# Mutating a nanobody against a DUF4783 domain

The target is a DUF4783 domain-containing protein from Bacteroidota, and the sequence used here may be just one domain of it.

Target sequence: MAGPFEDVVAALKKGDVTALSKQLDKTVEINIGGRSNSYSKAQADIILKDFFEKNQVKSFELIHQGEAGGGSRFGVGKLVTSGGEFRLSFFLQKKGDVLVLNELRFESK

The binder is a nanobody (VHH) of 115 residues.

Starting sequence: QLQLVESGGGLVQAGGSMRLSCAASRNIAIYALGWHRQAPGKQRELVAKIVLTTGDYADSVKGRFTISRDNTKNTVYLQMNSLKVEDTAVYYCAAGSWDGTFSYWGQGTQVTVSS

The two are predicted to dock like this:
């Protein structure tokens, strides 16, 4: 059974915003193009939906992943879209027994 | 939002060593991290940068300074060996994008190297 980290990667590969949003924390930091904002889960869903409508995913390749404090995990990958190539970094915070996605950074190349 | 606080600066004799620390208020794992310095009358310059595990250094400090990070403690370090008087400066911790654009800065810690 794949866990939250693997589910995030799978959602990114498909550009599946619905699947990605299931992993979101109540509050999510999203940085697109150097502009960082804190969003509720519902707001983040709208932001991500708009992003992936304008930048339809062609591929996602996980380049690096690792552990952070308290059992948290992070990943960095190459996201190729119709709107260009991005370095996508994401962070899953461990809260109790679950990992929740609470930060995404989209950096254009 | 991401806050950075430097510590570990002070007075040290030339030839000596010092380790700077930078505490972050939240995760640093998905950021590029750097140390910059500003000597009196000079512009701030990048000293060291780390992306994931790969460090990159200004020529003036190669072989003497080492940047490292501990993602479990949300801390970044600068180990400074073989210090020279010209290393005297205020040292700033920074975090930002992997292309080298730093958006978050500490307030700095003074390093003074006496002969």
């Amino acid at each position: 059974m794949a866990g939250p980290f693997e589910d995030v990667v799978a959602a990114l590969k498909k550009g599946d915003v619905t699947a990605l949003s299931k992993q979101l924390d109540k509050t999510v930091e999203i940085n697109i193009g150097g502009r960082s904002n804190s969003y509720s889960k519902a707001q983040a869903d709208i932001i991500l939906k708009d992003f992936f409508e304008k930048n339809q995913v062609k591929s996602f390749e996980l380049i690096h992943q690792g552990e952070a404090g308290g059992g948290s995990r992070f990943g960095v990958g190459k996201l190729v879209t119709s709107g260009g190539e991005f370095r996508l970094s994401f962070f899953l915070q461990k809260k109790g027994d679950v990992l929740v996605l609470n930060e995404l950074r989209f950096e254009s190349k | 939002q991401l806050q950075l606080v430097e510590s570990g600066g002070g007075l040290v004799q030339a030839g000596g060593s010092m380790r700077l620390s930078c505490a972050a208020s939240r995760n640093i794992a998905i950021y590029a991290l750097g140390w910059h310095r500003q000597a009196p009358g000079k512009q701030r310059e990048l000293v060291a940068k780390i992306v994931l595990t790969t460090g990159d250094y200004a020529d003036s400090v190669k072989g003497r300074f080492t940047i490292s990070r501990d993602n479990t403690k949300n801390t970044v370090y600068l180990q400074m060996n073989s210090l020279k008087v010209e290393d005297t400066a205020v040292y700033y911790c920074a975090a930002g994008s992997w292309d080298g654009t730093f958006s978050y800065w500490g307030q700095g810690t003074q390093v003074t190297v006496s002969s």

Residues are numbered sequentially along each chain, not by an antibody scheme. All structures and binding outcomes here are computational estimates, and none has been measured.

The site lies on the target's β-strands. It combines hydrophobic side chains (F74, V76, F91) with polar and charged ones (H64, R87, S89, E103, R105, E107). The starting binder meets it through R26, N27, A29, I30 and Y31 in CDR1, L52 in CDR2, W98 in CDR3, and framework residues N71 and T72. Each trial makes a mutation in the best design so far, called the baseline.

## Trial 1: L52F

Binder L52, in CDR2, rests against target H64. In this model, L52F appears to leave the binder much worse at binding the target.

The phenylalanine touches target H64, F74 and V76, and binder R26 gains a salt bridge to target E29. These added contacts do not explain the loss, a reminder that touching more of the target need not mean fitting it better. The baseline keeps L52.

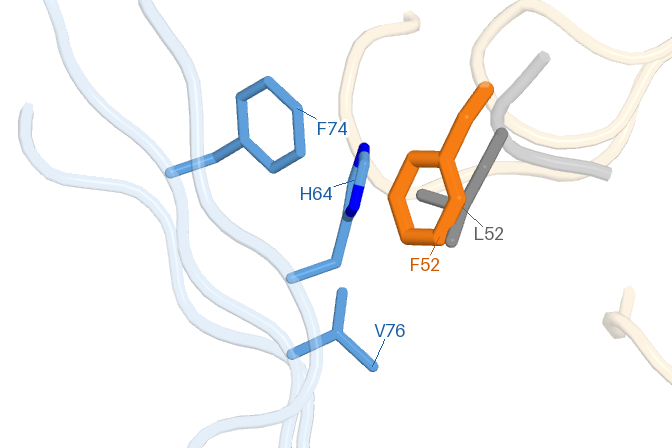
L52F beside target H64, F74 and V76, with the old side chain in gray, the new one in orange and target residues in blue. Throughout, dashed lines are the polar contacts of just the one model drawn; the text goes by what most predictions agree on, which may be fewer bonds.

## Trial 2: G96N

Binder G96, in CDR3, only grazes target R105. When binding is modelled for the G96N variant, the result is a large loss relative to the baseline.

The variant cannot be placed reliably on the target, so there are no new contacts to interpret. Glycine takes little room and allows unusual backbone angles, and either property may matter here. G96 stays.

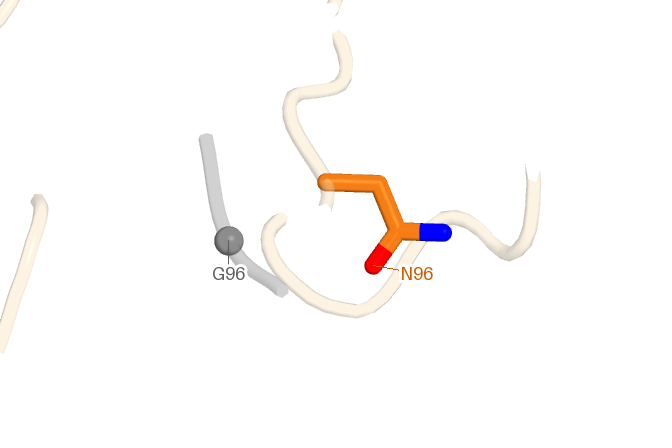
G96N, with no target residue near enough to be drawn.

## Trial 3: L52S

A small hydroxyl side chain replaces the binder leucine that lies against target H64. The predicted effect of L52S on affinity is detrimental.

Serine still touches H64 and now hydrogen-bonds to it. Binder W98 also reaches H64, and binder D99 forms a salt bridge with target R87. The new polar interactions may not repay the loss of leucine's hydrophobic surface, since polar groups must give up water to form them. The mutation is dropped.

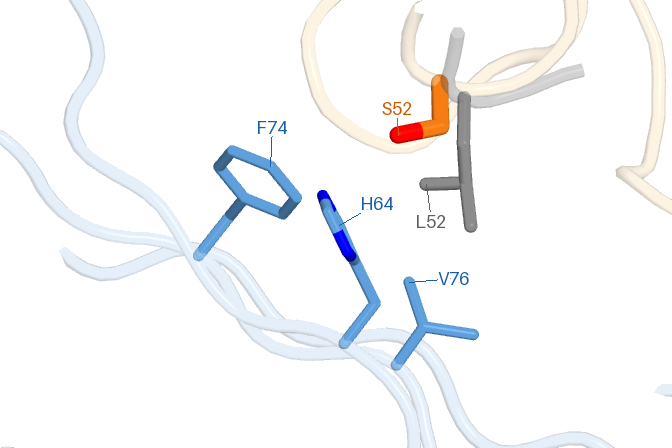
L52S with target H64, F74 and V76.

## Trial 4: Y31L

Binder Y31, in CDR1, lies against target E103 and R105 and hydrogen-bonds to both. The Y31L variant is predicted to be a weaker binder than the baseline.

Leucine keeps the packing with R105 but loses the E103 contact and the hydrogen bonds. That probably costs more than is recovered by a new salt bridge between binder R26 and target E29. Y31 is retained.

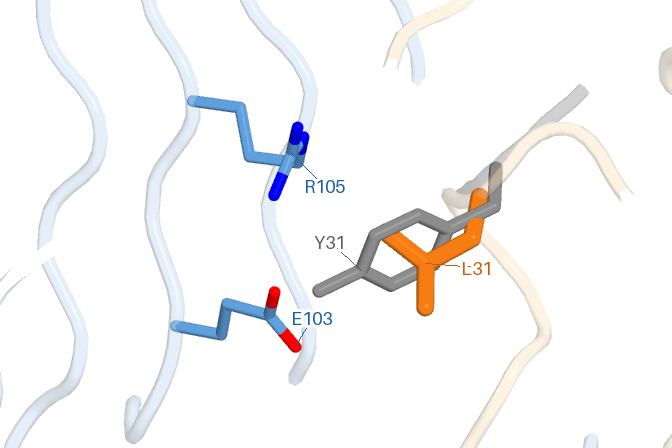
Y31L with target E103 and R105.

## Trial 5: N27W

Binder N27, in CDR1, touches target F91 and hydrogen-bonds to target E103. In this model, N27W appears to leave the binder better at binding the target.

Tryptophan preserves those interactions and also lies against target N102 and E103. Elsewhere, binder R26 pairs with target E29, binder T72 meets target A68, and binder S97 hydrogen-bonds to target R105, while binder A29 loses touch with F91. The broad indole ring likely buries more surface at no cost in hydrogen bonding. N27W joins the baseline.

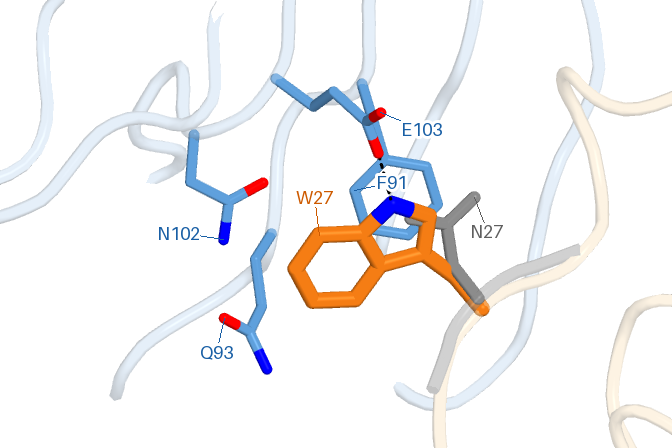
N27W with target F91, Q93, N102 and E103.

## Trial 6: L52I

Binder L52, still against target H64, is exchanged for its β-branched isomer. Computed binding for the L52I variant is about on a par with the baseline.

Isoleucine keeps the H64 contact, and binder W98 gains packing with target E107. Similar size and hydrophobicity presumably let it do leucine's job. With no clear gain, the baseline is unchanged.

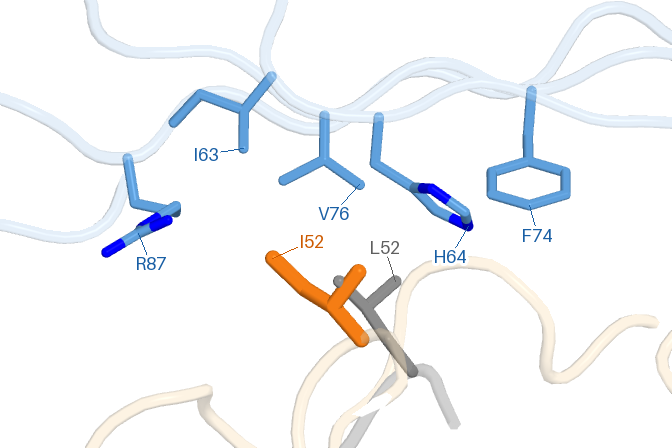
L52I with target I63, H64, F74, V76 and R87.

## Trial 7: Y31R

In the current baseline, binder Y31 hydrogen-bonds to target E103 and rests against both E103 and R105. The expected effect of Y31R on affinity is unfavorable.

Arginine forms salt bridges with target E29 and E103, but it also brings a positive charge close to target R105. Binder W98 loses contact with target V76. Repulsion and the missing aromatic packing plausibly outweigh the salt bridges, and tyrosine stays.

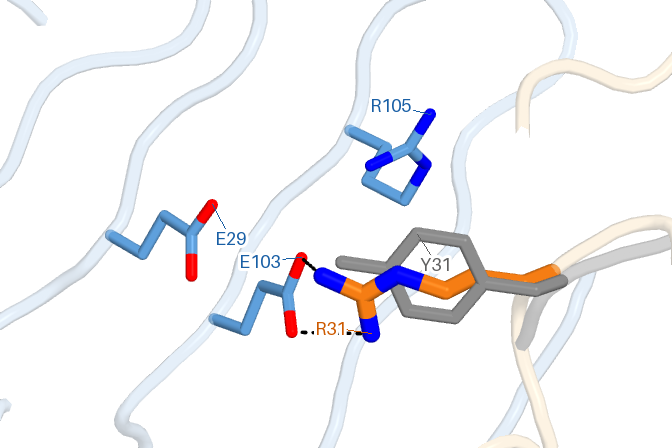
Y31R with target E29, E103 and R105.

## Trial 8: I30H

Binder I30, in CDR1, nestles among target F74, S89, F90, E103 and R105. The I30H variant is predicted to bind far more weakly than the baseline.

No dependable bound structure emerges. A flat, polar imidazole is probably a poor match for a space that suits a branched hydrocarbon. The baseline keeps I30.

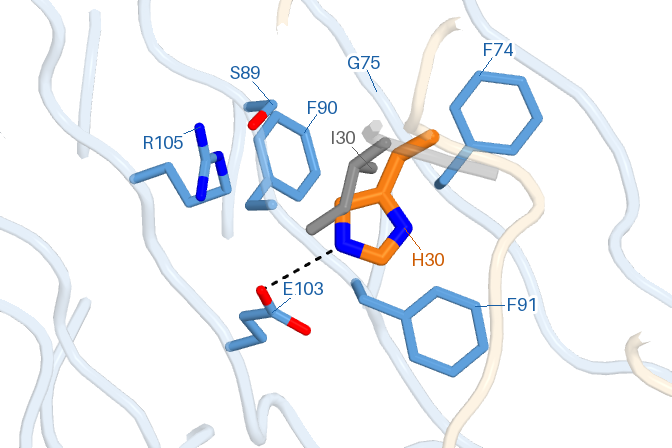
I30H with target F74, G75, S89, F90, F91, E103 and R105.

## Trial 9: Y31F

This mutation removes only the hydroxyl from binder Y31, which contacts target E103 and R105. In this model, Y31F appears to leave the binder worse at binding the target.

The ring still lies against R105, but both the hydrogen bond and the packing with E103 disappear. Taken with the leucine and arginine variants, this suggests that the position benefits from ring and hydroxyl together. The mutation is not kept.

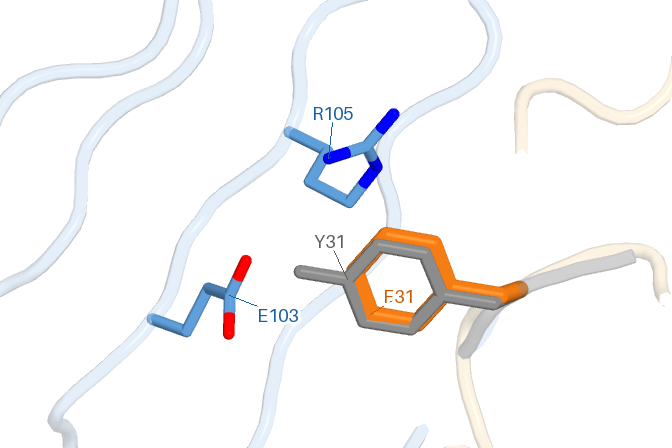
Y31F with target E103 and R105.

## Trial 10: G96E

An acidic side chain is added at binder G96, which makes only marginal contact with target R105. Modelled binding for the G96E variant shows a large loss relative to the baseline.

Glutamate could in principle pair with that arginine, but the prediction settles on no trustworthy arrangement. Since neutral asparagine also fares badly, crowding or backbone strain is a likelier cause than charge. Glycine remains.

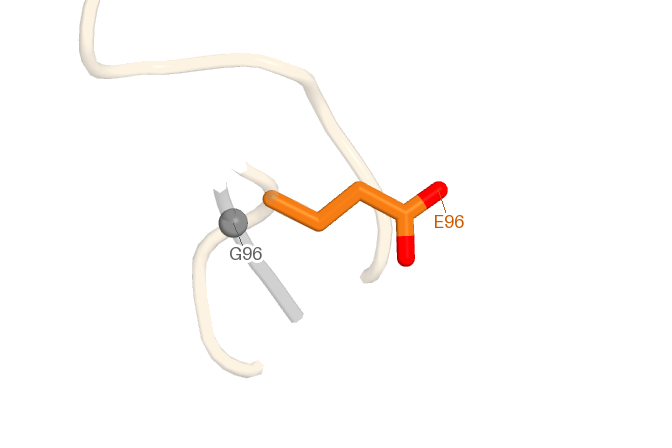
The G96E variant laid onto the earlier design's pose, with no target residue near enough to be drawn.

## Trial 11: A32G

Binder A32, in CDR1, has no consistent contact with the target. The predicted effect of A32G on affinity is beneficial.

Glycine makes no lasting contact either, and the changes appear in the other loops. Binder L52 now reaches target V76, and binder W98 hydrogen-bonds to target S89 and lies against target E107. Binder S97 gives up its hydrogen bond to target R105. Removing a methyl group may let the neighboring loops settle more closely onto the strands. The baseline becomes N27W+A32G.

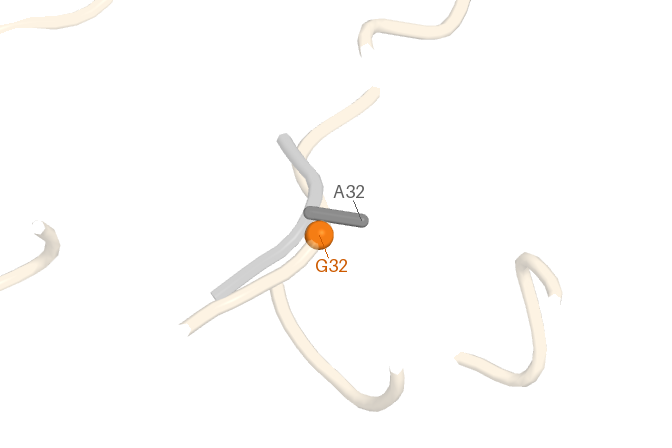
A32G, with no target residue close enough to appear.

## Trial 12: L52V

Binder L52 now touches both target H64 and V76. The L52V variant is predicted to differ little from the baseline in binding.

The shorter valine keeps H64 and exchanges V76 for target R87, while binder T53 also comes against H64. These changes may roughly cancel. Leucine stays in the baseline.

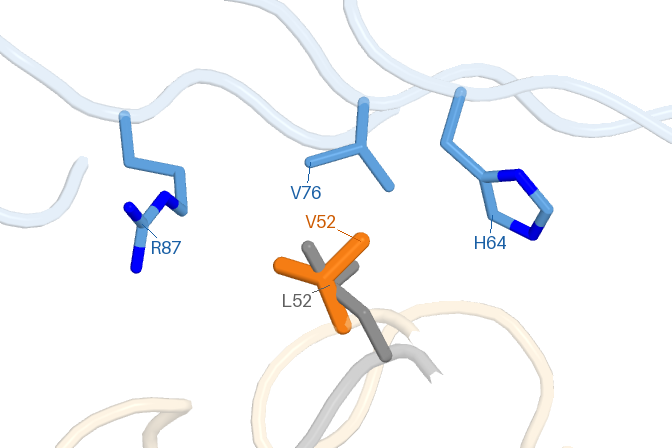
L52V with target H64, V76 and R87.

## Trial 13: I30L

This mutation moves the branch point of binder I30, the side chain surrounded by target F74, S89, F90, E103 and R105. In this model, I30L appears to leave the binder much worse at binding the target.

Leucine touches all the same residues and adds target F91. However, binder Y31 loses its packing with target E103, as does binder W98 with target E107. Leucine's shape may disturb how the rest of the interface sits, which would mean that hydrophobicity alone is not enough here. I30 is retained.

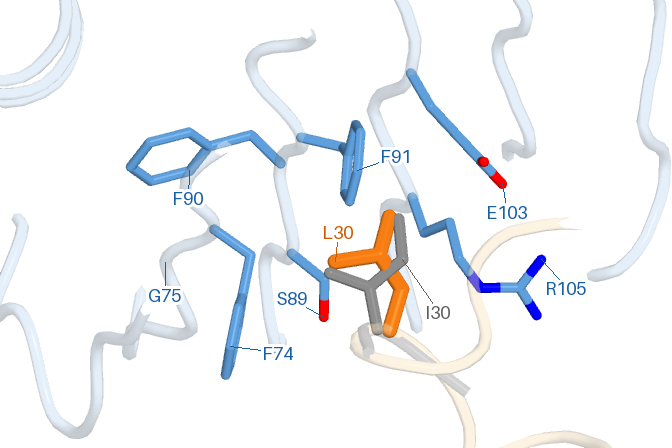
I30L with target F74, G75, S89, F90, F91, E103 and R105.

## Trial 14: W27N

Binder W27 covers target F91, N102 and E103 and hydrogen-bonds to E103. W27N restores the starting residue, now with G32 present. The computed result for binding is a large loss relative to the baseline.

Asparagine retains the F91 contact and the hydrogen bond, but not the wider packing. Binder R26, L52 and T72 also lose their links to target E29, V76 and A68, respectively. The tryptophan thus seems to support contacts well beyond its own, and A32G does not substitute for it. W27 stays.

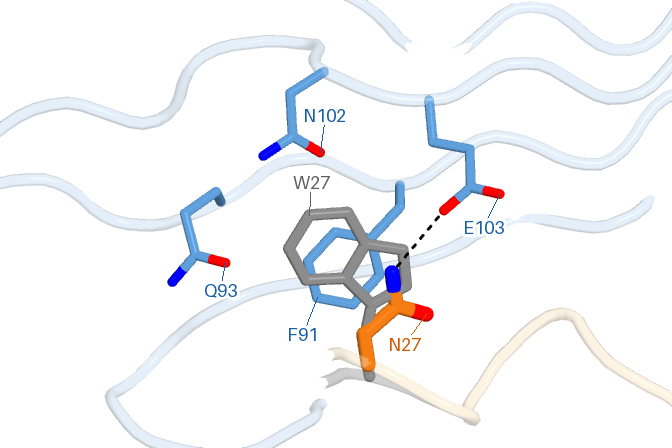
W27N with target F91, Q93, N102 and E103.

## Trial 15: R26P

Binder R26, in CDR1, forms salt bridges with target E29 and E103. The expected effect of R26P on affinity is detrimental.

Proline makes no persistent contact with the target, although binder W27 now reaches target Q93. The lost charge pairing is the simplest explanation, but proline's rigid backbone could contribute too. The baseline keeps R26.

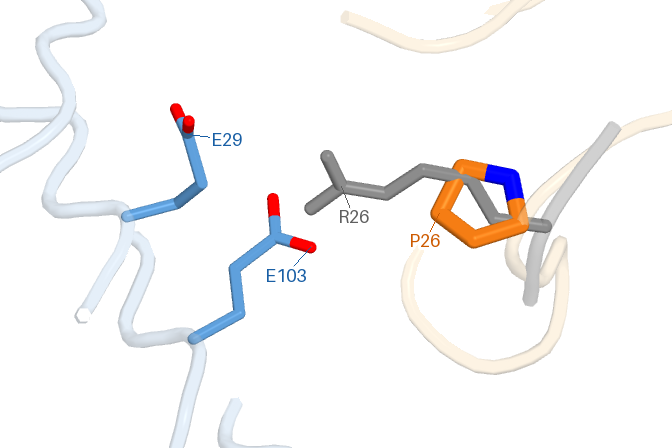
R26P with target E29 and E103.

## Trial 16: L52F

Phenylalanine again replaces binder L52, which in the N27W+A32G baseline contacts target H64 and V76. This L52F variant is predicted to be a stronger binder than the baseline.

The ring keeps H64 and V76 and extends to target I63, whereas in trial 1 it touches F74 instead of I63. The intervening mutations probably position CDR2 so that the larger side chain fits, though these trials cannot say whether N27W, A32G or both are needed. The same mutation can therefore have opposite predicted effects in different backgrounds. L52F is carried forward.

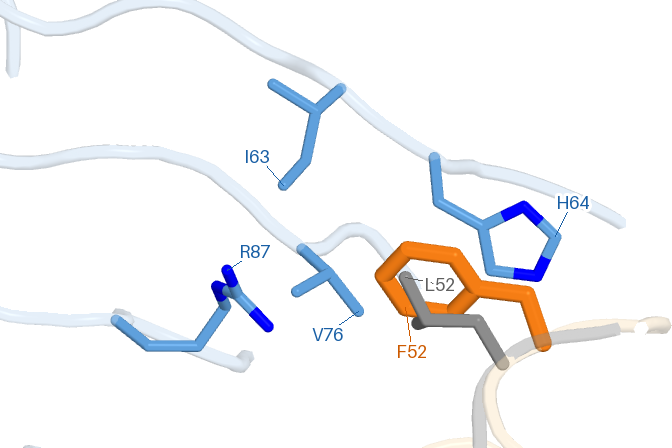
L52F with target I63, H64, V76 and R87.

## The final design

The best design is N27W+A32G+L52F. It is predicted to bind far better than the starting nanobody, and its interface is modelled with confidence.

Final sequence: QLQLVESGGGLVQAGGSMRLSCAASRWIAIYGLGWHRQAPGKQRELVAKIVFTTGDYADSVKGRFTISRDNTKNTVYLQMNSLKVEDTAVYYCAAGSWDGTFSYWGQGTQVTVSS

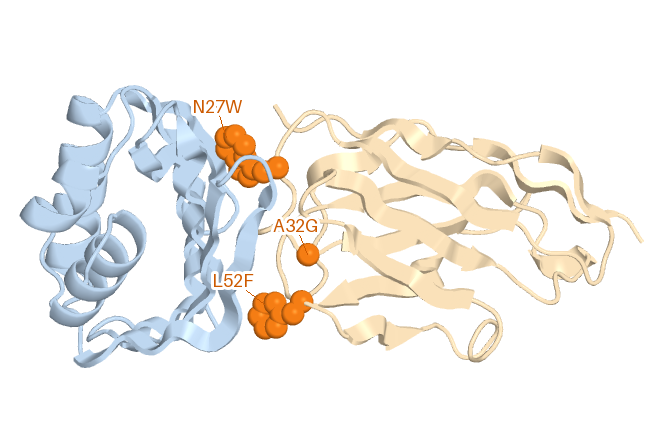
The whole final complex, with the target in pale blue, the binder in pale orange and the side chains that differ from the start as orange spheres.

## What this target wants from a binder

The predictions favor an interface built around the binder's CDR1. They prefer arginine at position 26 to pair with target E29 and E103, and tryptophan at 27 to cover target F91 and N102 while hydrogen-bonding to E103. Position 30 favors the particular shape of isoleucine, set among target F74, S89, F90, E103 and R105. Position 31 favors tyrosine, whose ring meets R105 and whose hydroxyl appears to hold E103. Glycine at 32 seems to help indirectly.

In the binder's CDR2, position 52 favors a hydrophobic side chain near target H64 and V76. Isoleucine and valine each roughly match leucine where tried, and phenylalanine improves on it in the N27W+A32G background. In CDR3, binder W98 spans target V76, R87, S89 and E107, although no mutation tests its importance.

The predictions argue most strongly against adding a side chain like asparagine or glutamate at binder G96, replacing I30 with histidine or even leucine, returning W27 to asparagine, and putting F52 into the starting design alone. They also disfavor serine at 52, proline at 26, and leucine, phenylalanine or arginine at 31, the last of which sets a positive charge beside target R105.